The target is a DNA alkylation repair protein, possibly one domain of it, and the binder is a nanobody. Nobody has measured any of this in a lab: the structures are computed, and each effect is called from how a structure prediction model scores the interface. Numbering simply counts along each chain, so it won't match the usual antibody schemes.

Target: MSASLPIILTRLRRLGTQRNIAGMARFGITSKKAFGVGAGPLRLLAKNIGRDHARAHQLWKSGWLEARILAAFIDDPKLVTRRQMNAWVREFDNWAVCDGVCLHLFVKTRFAHEAAVRWCVRKAEFVKRAGFVMMAVLAVHDKEAADSVFRRYLRVIERSATDERNFVKKSVNWALRQIGKRNRRLGKEAMKVARRLAASGSSAARWVGSDAAREFAGKGIG

Starting binder, the first parent sequence: QVQLVESGGGLVQPGGSLRLSCAASGFTFSTYIMNWYRQVPGQGLEWVTSISTRGSTEYADSVKGRFTVSRDNPKSTVSLQMNSLKPEDTGVYYCMAFHEGGGREFHWGQGTQVTVSS

A model of the two together, with the target as the first chain:
Amino acid sequence: MSASLPIILTRLRRLGTQRNIAGMARFGITSKKAFGVGAGPLRLLAKNIGRDHARAHQLWKSGWLEARILAAFIDDPKLVTRRQMNAWVREFDNWAVCDGVCLHLFVKTRFAHEAAVRWCVRKAEFVKRAGFVMMAVLAVHDKEAADSVFRRYLRVIERSATDERNFVKKSVNWALRQIGKRNRRLGKEAMKVARRLAASGSSAARWVGSDAAREFAGKGIG
Amino acid sequence: QVQLVESGGGLVQPGGSLRLSCAASGFTFSTYIMNWYRQVPGQGLEWVTSISTRGSTEYADSVKGRFTVSRDNPKSTVSLQMNSLKPEDTGVYYCMAFHEGGGREFHWGQGTQVTVSS
Repeated sequence: MSASLPIILTRLRRLGTQRNIAGMARFGITSKKAFGVGAGPLRLLAKNIGRDHARAHQLWKSGWLEARILAAFIDDPKLVTRRQMNAWVREFDNWAVCDGVCLHLFVKTRFAHEAAVRWCVRKAEFVKRAGFVMMAVLAVHDKEAADSVFRRYLRVIERSATDERNFVKKSVNWALRQIGKRNRRLGKEAMKVARRLAASGSSAARWVGSDAAREFAGKGIG
Repeated sequence: QVQLVESGGGLVQPGGSLRLSCAASGFTFSTYIMNWYRQVPGQGLEWVTSISTRGSTEYADSVKGRFTVSRDNPKSTVSLQMNSLKPEDTGVYYCMAFHEGGGREFHWGQGTQVTVSS
């Protein structure tokens, strides 16, 4: 028998701490509805709840930050719909919910590559971030995808590297770095992109490229 | 299992110095931003200083010029040198590790007491 929504919310409130709220604020995780629960206790609670698609929707609708991340842990990727993903991504308002939901749920769905492409061209900061976060996590977790998928992502990354908004810029850089680390062939291609970006007139693109090239060089990539 | 263990606290007279240390285990230390916070009696939790994965430092205005944070990635330690201590620096000092990646990890130590008193 799955715990009820009120019981879960009560557990989240008890697990929260003011020290975590302070830490969240310091690192740019701002939300009017946050309990201050760290990732460790949250993962343990999710394990105790198990997979529950209906409960995941209830948790999401509550609006609490940690409830939404918990929703990502307990949802069933096979039951997640395209409509659900597009609705949830529009509600991302900080990097923690964005990255957490992408990493723990969306990457496991059959719509993951479609979402990456669809979201990376959107204007809203955290929708656009989610697109590149999806590319980064797919580069690590999708063992079956062909190199051609990631070559397409590299072209998108190069076009998008001029966005000066910090949370977008960092996600573009992360996607570039993870694709370059995926295998030797993509590493060579990603290093070429990094070098072109490092020579760009755009400050954001120069940082994206220079940072990636530094990591690749340090790891013998390229 | 993750552990952060603070040490080096104690009783010191105003104007004195202490060096706090925080030993970390159970995670990849070099990828975490390390932080010092303090709980001052009668006040809330206060951020003191941060040191990034690449060594960049930031300080609260109240401790600038008096406190120095450093990290030793091979030894998985972060240190806080506290000079010219004042009674208002009295409190429990906490080490906190923060990971910026997709998992947003917060790890807190147990704290070490610093008392600045005549």

### Round 1: glutamate 105 to tryptophan

Glu105 sits in CDR3 of the binder. It rests against the target's Ala39 and forms a salt bridge with the target's Arg43. The substitution swaps a negative charge for a large, neutral aromatic.

With glutamate 105 to tryptophan, predicted binding weakens, so the parent sequence stays as it is. The model can't place the tryptophan variant reliably, which leaves no new contacts to read. A likely reason is that tryptophan has no charge to offer Arg43.

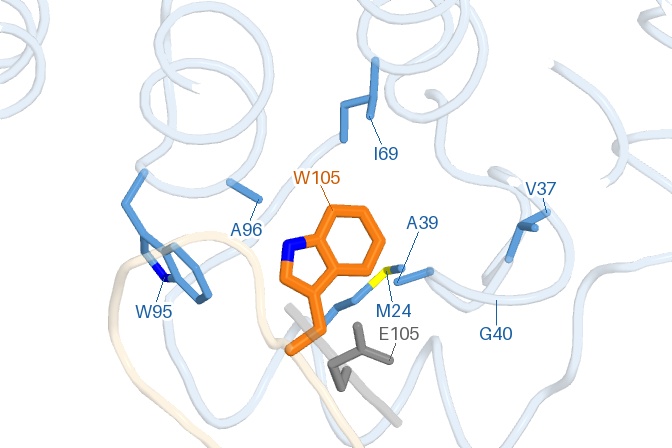
Glutamate 105 to tryptophan, with the old side chain in gray, the new one in orange and the target's Met24, Val37, Ala39, Gly40, Ile69, Trp95 and Ala96 in blue. The close-ups each come from a single predicted structure, whose polar contacts are dashed; some don't hold up in repeat predictions, and the text doesn't count them.

### Round 2: glycine 103 to leucine, phenylalanine 106 to leucine

Both positions are in CDR3. Gly103 has no side chain and only grazes the target's Ala39. Phe106 packs against the target's Asn20, Gly23 and Met24.

Affinity flag for this pair of substitutions: up, as a prediction. Both go into the new parent sequence. Leu103 now reaches the target's Phe73 and His104, while Leu106 keeps Gly23 and Met24 but gives up Asn20. The extra nonpolar surface at 103 probably helps, though the two changes arrive together and this round can't split the credit.

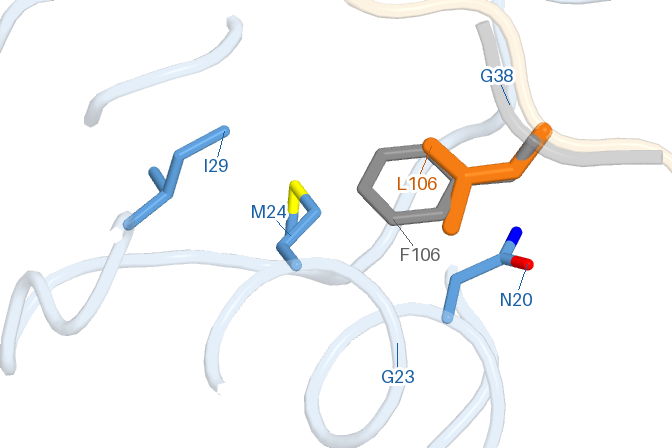
Phenylalanine 106 to leucine, beside the target's Asn20, Gly23, Met24, Ile29 and Gly38.

### Round 3: arginine 54 to lysine, glycine 102 to tyrosine

Arg54, in CDR2, pairs with the target's Asp211 but also sits near Arg214, which carries the same charge. Gly102, in CDR3, lightly touches the target's Ala96, Asp99, Gly100 and Leu103.

Here's what arginine 54 to lysine plus glycine 102 to tyrosine does to this binder: it leaves predicted affinity about the same. Neither substitution is kept. Lys54 holds the same salt bridge and has the same unfavorable neighbor, as you'd expect when one positive side chain replaces another. Tyr102 finds no lasting contact with the target.

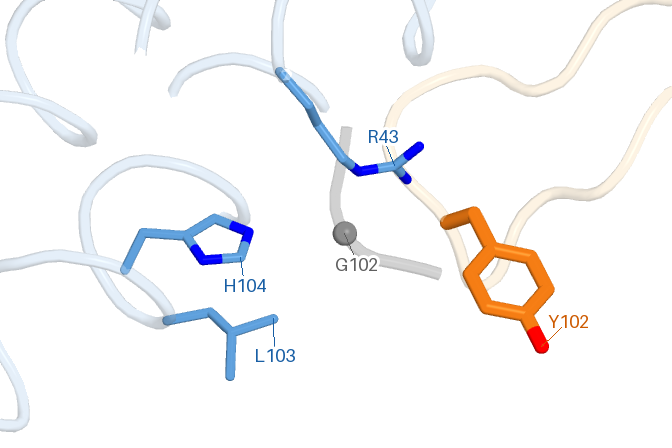
Glycine 102 to tyrosine, beside the target's Arg43, Leu103 and His104.

### Round 4: arginine 54 to tyrosine, glutamate 100 to isoleucine

The same CDR2 arginine changes again, this time to a neutral residue. In the parent sequence it still pairs with the target's Asp211. Glu100, in CDR3, makes only a light contact with the target's Trp95.

With arginine 54 to tyrosine and glutamate 100 to isoleucine, the affinity of the binder for the target is predicted to fall sharply. The parent sequence is unchanged. Tyr54 loses Asp211 and just brushes Arg214, while Ile100 touches Trp95 as lightly as before. Losing the positive charge opposite Asp211 is a plausible cause, but the isoleucine can't be ruled out.

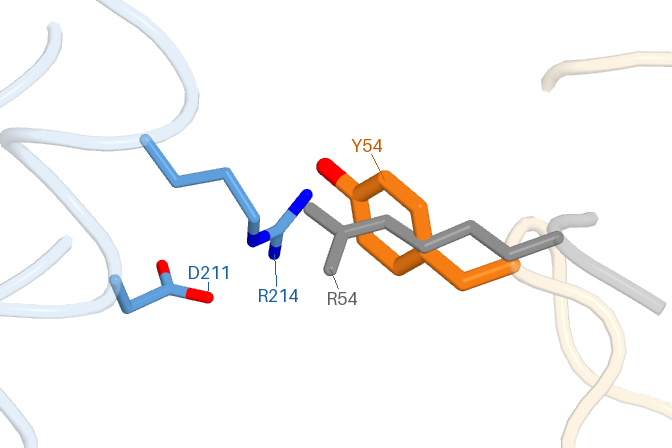
Arginine 54 to tyrosine, beside the target's Asp211 and Arg214.

### Round 5: glycine 102 to threonine, leucine 106 to histidine

Gly102 still has its light contacts with the target's Ala96, Asp99, Gly100 and Leu103. Leu106, which came in with round 2, packs against Gly23 and Met24 of the target.

Annotation for the binder: glycine 102 to threonine with leucine 106 to histidine is predicted to make it bind the target much worse. Both are dropped. The model has no trustworthy placement for this variant, so the contacts can't explain the drop. Histidine is more polar than leucine and may suit the spot by Met24 poorly, but threonine could share the blame.

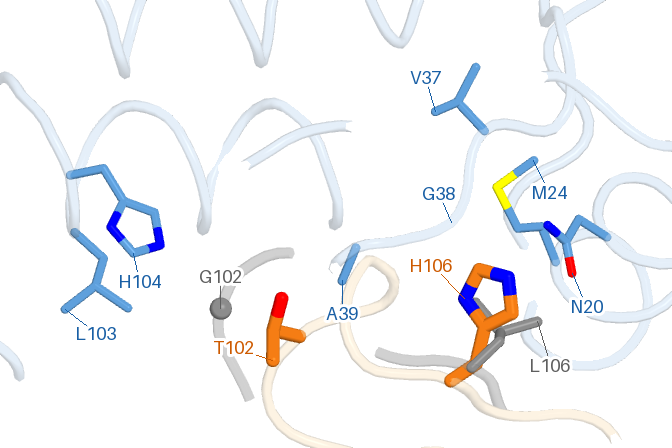
Glycine 102 to threonine and leucine 106 to histidine, with the variant laid onto the earlier design's pose, near the target's Asn20, Met24, Val37, Gly38, Ala39, Leu103 and His104.

### Round 6: phenylalanine 98 to leucine

Phe98 is near the start of CDR3 and packs against two aromatic residues of the target, Phe27 and Trp95.

With phenylalanine 98 to leucine, binding is predicted to weaken a great deal, and the parent sequence keeps its phenylalanine. Again there is no dependable pose, so no new contacts can be described. Leucine is smaller and has no aromatic ring, which probably makes it a poorer partner for Phe27 and Trp95.

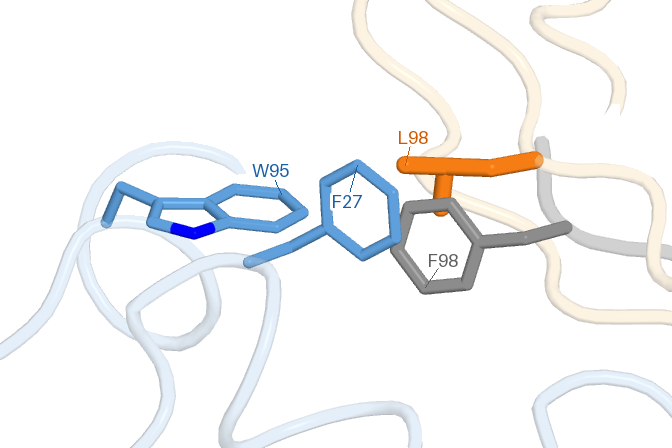
Phenylalanine 98 to leucine, beside the target's Phe27 and Trp95.

### Round 7: threonine 31 to aspartate, glycine 101 to methionine

Thr31, in CDR1, and Gly101, in CDR3, both lack any lasting contact with the target in the parent sequence.

Affinity flag for the pair: up, by prediction. Both substitutions are carried forward. Met101 now packs against the target's Lys170 and Trp174. Nearby, Glu100 gains a salt bridge with Lys170, and the backbone of Gly102 hydrogen-bonds to Asp99, while Leu103 lets go of the target's His104. Asp31 still touches nothing steadily. The contacts favor Met101 as the contributor, since it brings nonpolar bulk to Trp174, but neither change was tested alone.

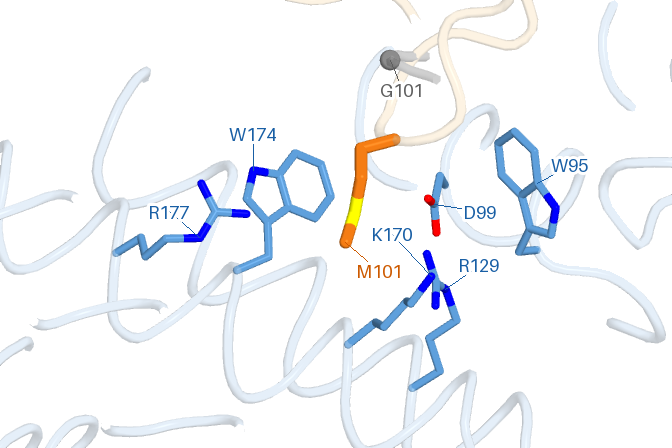
Glycine 101 to methionine, beside the target's Trp95, Asp99, Arg129, Lys170, Trp174 and Arg177.

### Round 8: glycine 102 to arginine, leucine 106 to isoleucine

Gly102 now has its backbone hydrogen bond to the target's Asp99. Leu106 packs against Asn20 and Met24.

Here's what glycine 102 to arginine plus leucine 106 to isoleucine does to this binder: it lowers predicted affinity by a large margin. Neither is kept. Arg102 loses the bond to Asp99 and ends up near the target's Arg43, and Ile106 only skims Asn20, Gly23 and Met24. Leu103 gains Ala96 and Gly100, and Arg104 gains a salt bridge with Glu66, yet that isn't enough. Two positive charges close together probably hurt, though the isoleucine may matter as well.

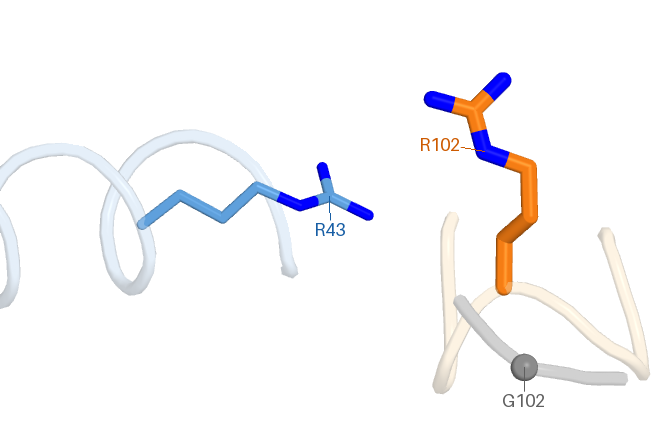
Glycine 102 to arginine, with the old binder laid onto the new pose, beside the target's Arg43.

### Round 9: leucine 106 to phenylalanine

This substitution puts the original residue back at 106 and leaves everything else in the parent sequence alone. Leu106 packs against the target's Asn20 and Met24.

With leucine 106 to phenylalanine, the affinity of the binder for the target is predicted to fall, so leucine stays. Phe106 packs against Gly23 and Met24 but loses Asn20, and the neighboring Arg104 loses its contact with Met24. The bulkier ring may crowd this corner. Because it is a single change, it also suggests that leucine at 106 is worth having in this background.

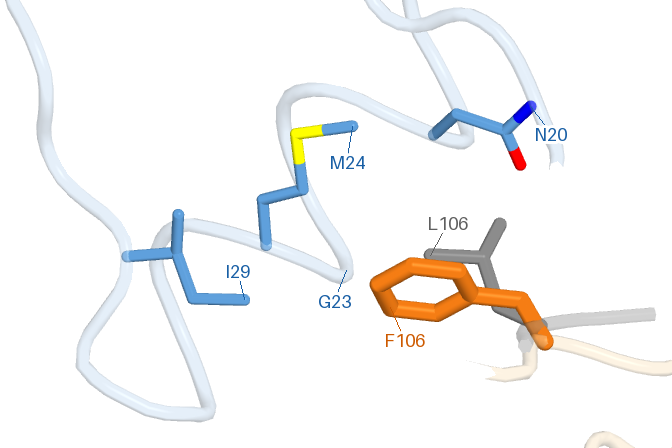
Leucine 106 to phenylalanine, beside the target's Asn20, Gly23, Met24 and Ile29.

### Round 10: glutamate 58 to methionine, phenylalanine 98 to lysine

Glu58, at the end of CDR2, forms a salt bridge with the target's Arg26. Phe98 has its aromatic partners, Phe27 and Trp95.

Annotation for the binder: glutamate 58 to methionine with phenylalanine 98 to lysine is expected to make it bind the target far worse. The parent sequence keeps both old residues. No reliable pose comes out, so there are no replacement contacts to discuss. One substitution removes a charge that Arg26 uses and the other puts a charge among aromatics. Either could be responsible.

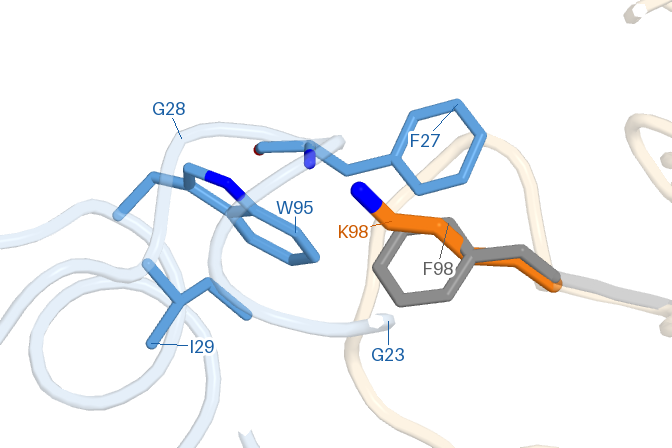
Phenylalanine 98 to lysine, with the variant laid onto the earlier design's pose, near the target's Gly23, Phe27, Gly28, Ile29 and Trp95.

### Round 11: glutamate 105 to serine, leucine 106 to phenylalanine

Glu105 still rests on the target's Ala39 and pairs with Arg43. Leu106 still packs against Asn20 and Met24.

With glutamate 105 to serine and leucine 106 to phenylalanine, predicted binding weakens, and neither is adopted. Ser105 only grazes Ala39 and has no charge for Arg43. Phe106 touches Asn20, Gly23 and Met24, but Arg104 again loses Met24. Phenylalanine at 106 already lowers the prediction by itself in round 9, so serine's share is unclear.

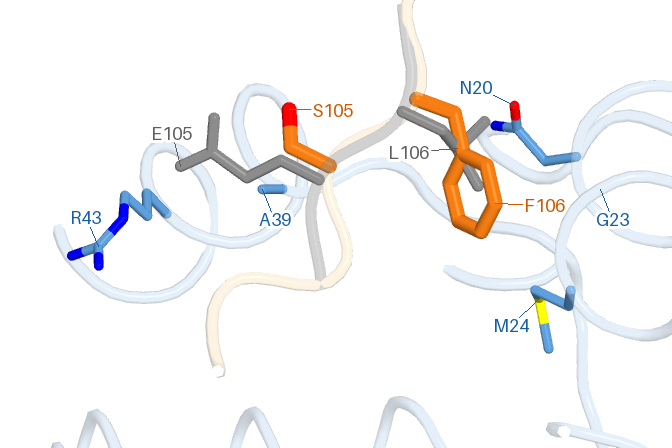
Glutamate 105 to serine and leucine 106 to phenylalanine, beside the target's Asn20, Gly23, Met24, Ala39 and Arg43.

### Round 12: glutamate 105 to proline

The same glutamate changes again, this time alone. What is at stake is its packing on the target's Ala39 and its salt bridge with Arg43.

Affinity flag for glutamate 105 to proline: well down, as a prediction. The parent sequence keeps glutamate. Pro105 still packs against Ala39, but the salt bridge is gone. Next door, Arg104 loses Met24, Ile29 and its hydrogen bond to the backbone of Val37, while Leu103 picks up Ile69. The missing charge is a likely part of the cause, and the disturbed Arg104 fits the size of the drop.

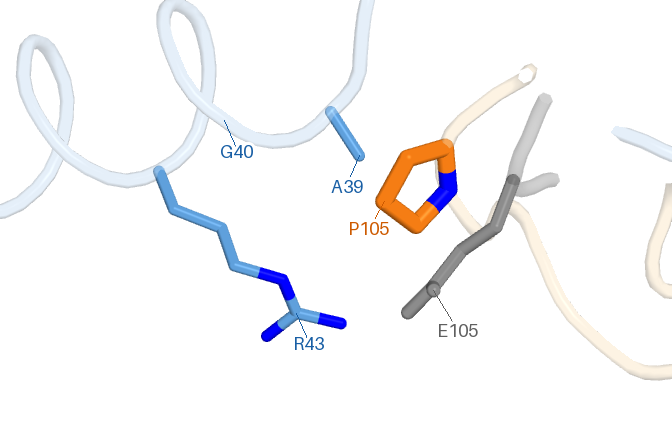
Glutamate 105 to proline, beside the target's Ala39, Gly40 and Arg43.

### Round 13: arginine 104 to tryptophan, leucine 106 to phenylalanine

Arg104, in CDR3, packs against the target's Met24, Ile29, Ile69 and Ala96 and hydrogen-bonds to the backbone of Val37. Leu106 packs against Asn20 and Met24.

Here's what arginine 104 to tryptophan plus leucine 106 to phenylalanine does to this binder: it keeps predicted affinity about where it was. The pair isn't carried forward. Trp104 keeps all of arginine's contacts and adds Leu42, Leu65 and Glu66, and Leu103 gains Ala39, Ile69 and Phe73. Against that, Gly102 loses Asp99 and Glu105 loses Ala39. Since phenylalanine at 106 costs affinity alone, the large aromatic at 104 may be making up for it.

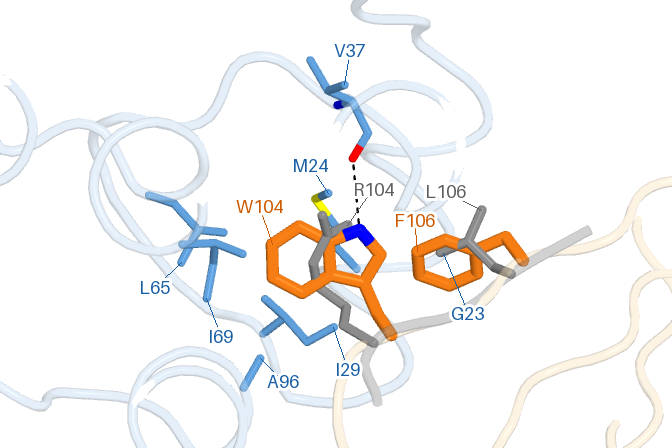
Arginine 104 to tryptophan and leucine 106 to phenylalanine, beside the target's Gly23, Met24, Ile29, Val37, Leu65, Ile69 and Ala96.

### Round 14: glycine 102 to lysine

Gly102 contributes through its backbone, which hydrogen-bonds to the target's Asp99.

With glycine 102 to lysine, the affinity of the binder for the target is predicted to drop, and glycine stays. Lys102 makes no lasting contact, the bond to Asp99 disappears, and Glu100 loses its salt bridge with Lys170. Those losses fit the result, although the contacts don't show why lysine causes them.

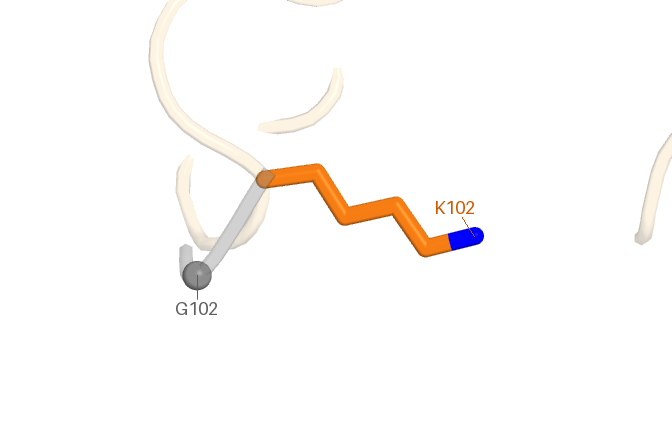
Glycine 102 to lysine, with the old binder laid onto the new pose and no target residue close enough to be drawn.

### Round 15: phenylalanine 98 to leucine

This repeats the substitution from round 6 on a newer parent sequence. Phe98 still packs against the target's Phe27 and Trp95.

Annotation for the binder: phenylalanine 98 to leucine is again predicted to make it bind the target much worse, and it is rejected. This time there is a pose to read. Leu98 still meets Phe27 and Trp95, Met96 gains Gly23, and Arg104 gains a salt bridge with Glu66. But Glu100 loses Lys170 and Arg104 loses Ile29. Touching the same two aromatics evidently isn't enough, perhaps because leucine covers them with less surface and no ring.

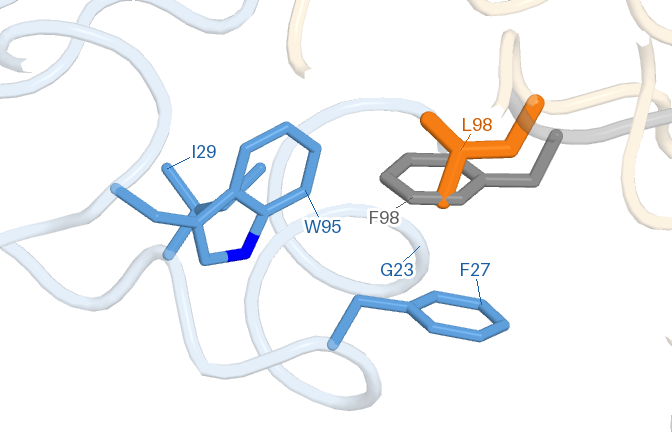
Phenylalanine 98 to leucine, beside the target's Gly23, Phe27, Ile29 and Trp95.

### Round 16: arginine 104 to histidine

Arg104 packs against the target's Met24, Ile29, Ile69 and Ala96, with its hydrogen bond to the backbone of Val37.

With arginine 104 to histidine, binding is predicted to improve, and histidine joins the parent sequence. His104 keeps Met24, Ile29, Ala96 and the bond to Val37. It trades Ile69 for Trp95 and adds a backbone-to-backbone hydrogen bond with Ala39. Leu103 also settles against Ala39, Phe73 and His104 of the target. A compact aromatic that is still polar probably suits this mostly nonpolar pocket better than a long charged chain.

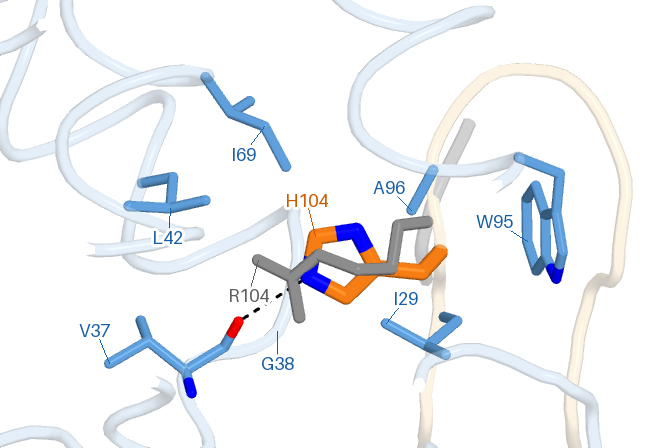
Arginine 104 to histidine, beside the target's Ile29, Val37, Gly38, Leu42, Ile69, Trp95 and Ala96.

### Round 17: phenylalanine 98 to tryptophan, leucine 106 to phenylalanine

Phe98 packs against the target's Phe27 and Trp95. Leu106 now touches Asn20, Gly23 and Met24.

Affinity flag for this pair: far down, by prediction. Neither is kept. Trp98 reaches more of the target, adding Met24 and Ile29, and Phe106 packs against Asn20, Met24 and Gly38. Meanwhile Glu100 loses Lys170 and Leu103 loses Ala39. Tryptophan may simply be too large here, but phenylalanine at 106 is a known cost and the two can't be separated.

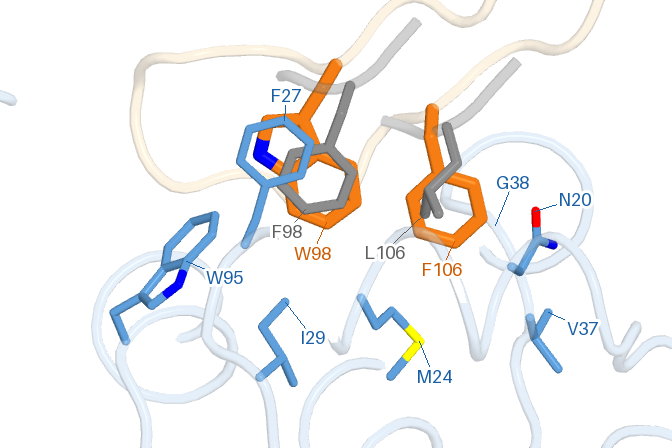
Phenylalanine 98 to tryptophan and leucine 106 to phenylalanine, beside the target's Asn20, Met24, Phe27, Ile29, Val37, Gly38 and Trp95.

### Round 18: glutamate 58 to aspartate

Glu58 holds its salt bridge with the target's Arg26. Aspartate carries the same charge on a shorter side chain.

Here's what glutamate 58 to aspartate does to this binder: it leaves predicted affinity about the same, so glutamate stays. Asp58 forms the same salt bridge, which suggests that the charge matters more than the length.

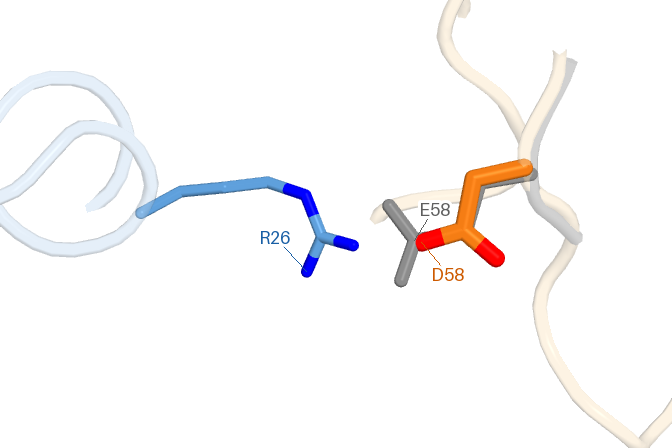
Glutamate 58 to aspartate, beside the target's Arg26.

### Where the design ends up

The best design is the parent sequence from round 16. It carries threonine 31 to aspartate, glycine 101 to methionine, glycine 103 to leucine, arginine 104 to histidine and phenylalanine 106 to leucine. It is predicted to bind far better than the starting binder.

Final binder: QVQLVESGGGLVQPGGSLRLSCAASGFTFSDYIMNWYRQVPGQGLEWVTSISTRGSTEYADSVKGRFTVSRDNPKSTVSLQMNSLKPEDTGVYYCMAFHEMGLHELHWGQGTQVTVSS

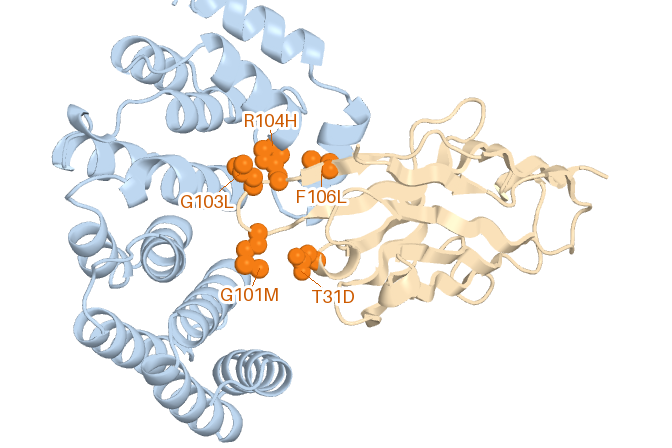
The whole final complex, with the target in pale blue, the binder in pale orange and the side chains that differ from the start as orange spheres.

### What this target wants from a binder

The predictions favor a CDR3 that is mostly nonpolar, with charges only where the target has a partner for them. Position 98 wants phenylalanine against Phe27 and Trp95. Leucine fails there twice alone, and lysine and tryptophan fail in pairs. Position 106 favors leucine by Met24. Phenylalanine is worse alone, while histidine and isoleucine were only tried with other changes.

Position 104 favors a side chain that can pack among nonpolar residues and still hydrogen-bond to the backbone of Val37, and histidine does this best so far. Leucine at 103 and methionine at 101 add useful nonpolar contact, though each arrived with a partner.

For charge, keep glutamate at 105 for Arg43, since every replacement tried lowers the prediction. Keep a negative residue at 58 for Arg26 and a positive one at 54 for Asp211, where the conservative swaps look neutral. Leave 102 as glycine: lysine hurts alone, and arginine lands near Arg43.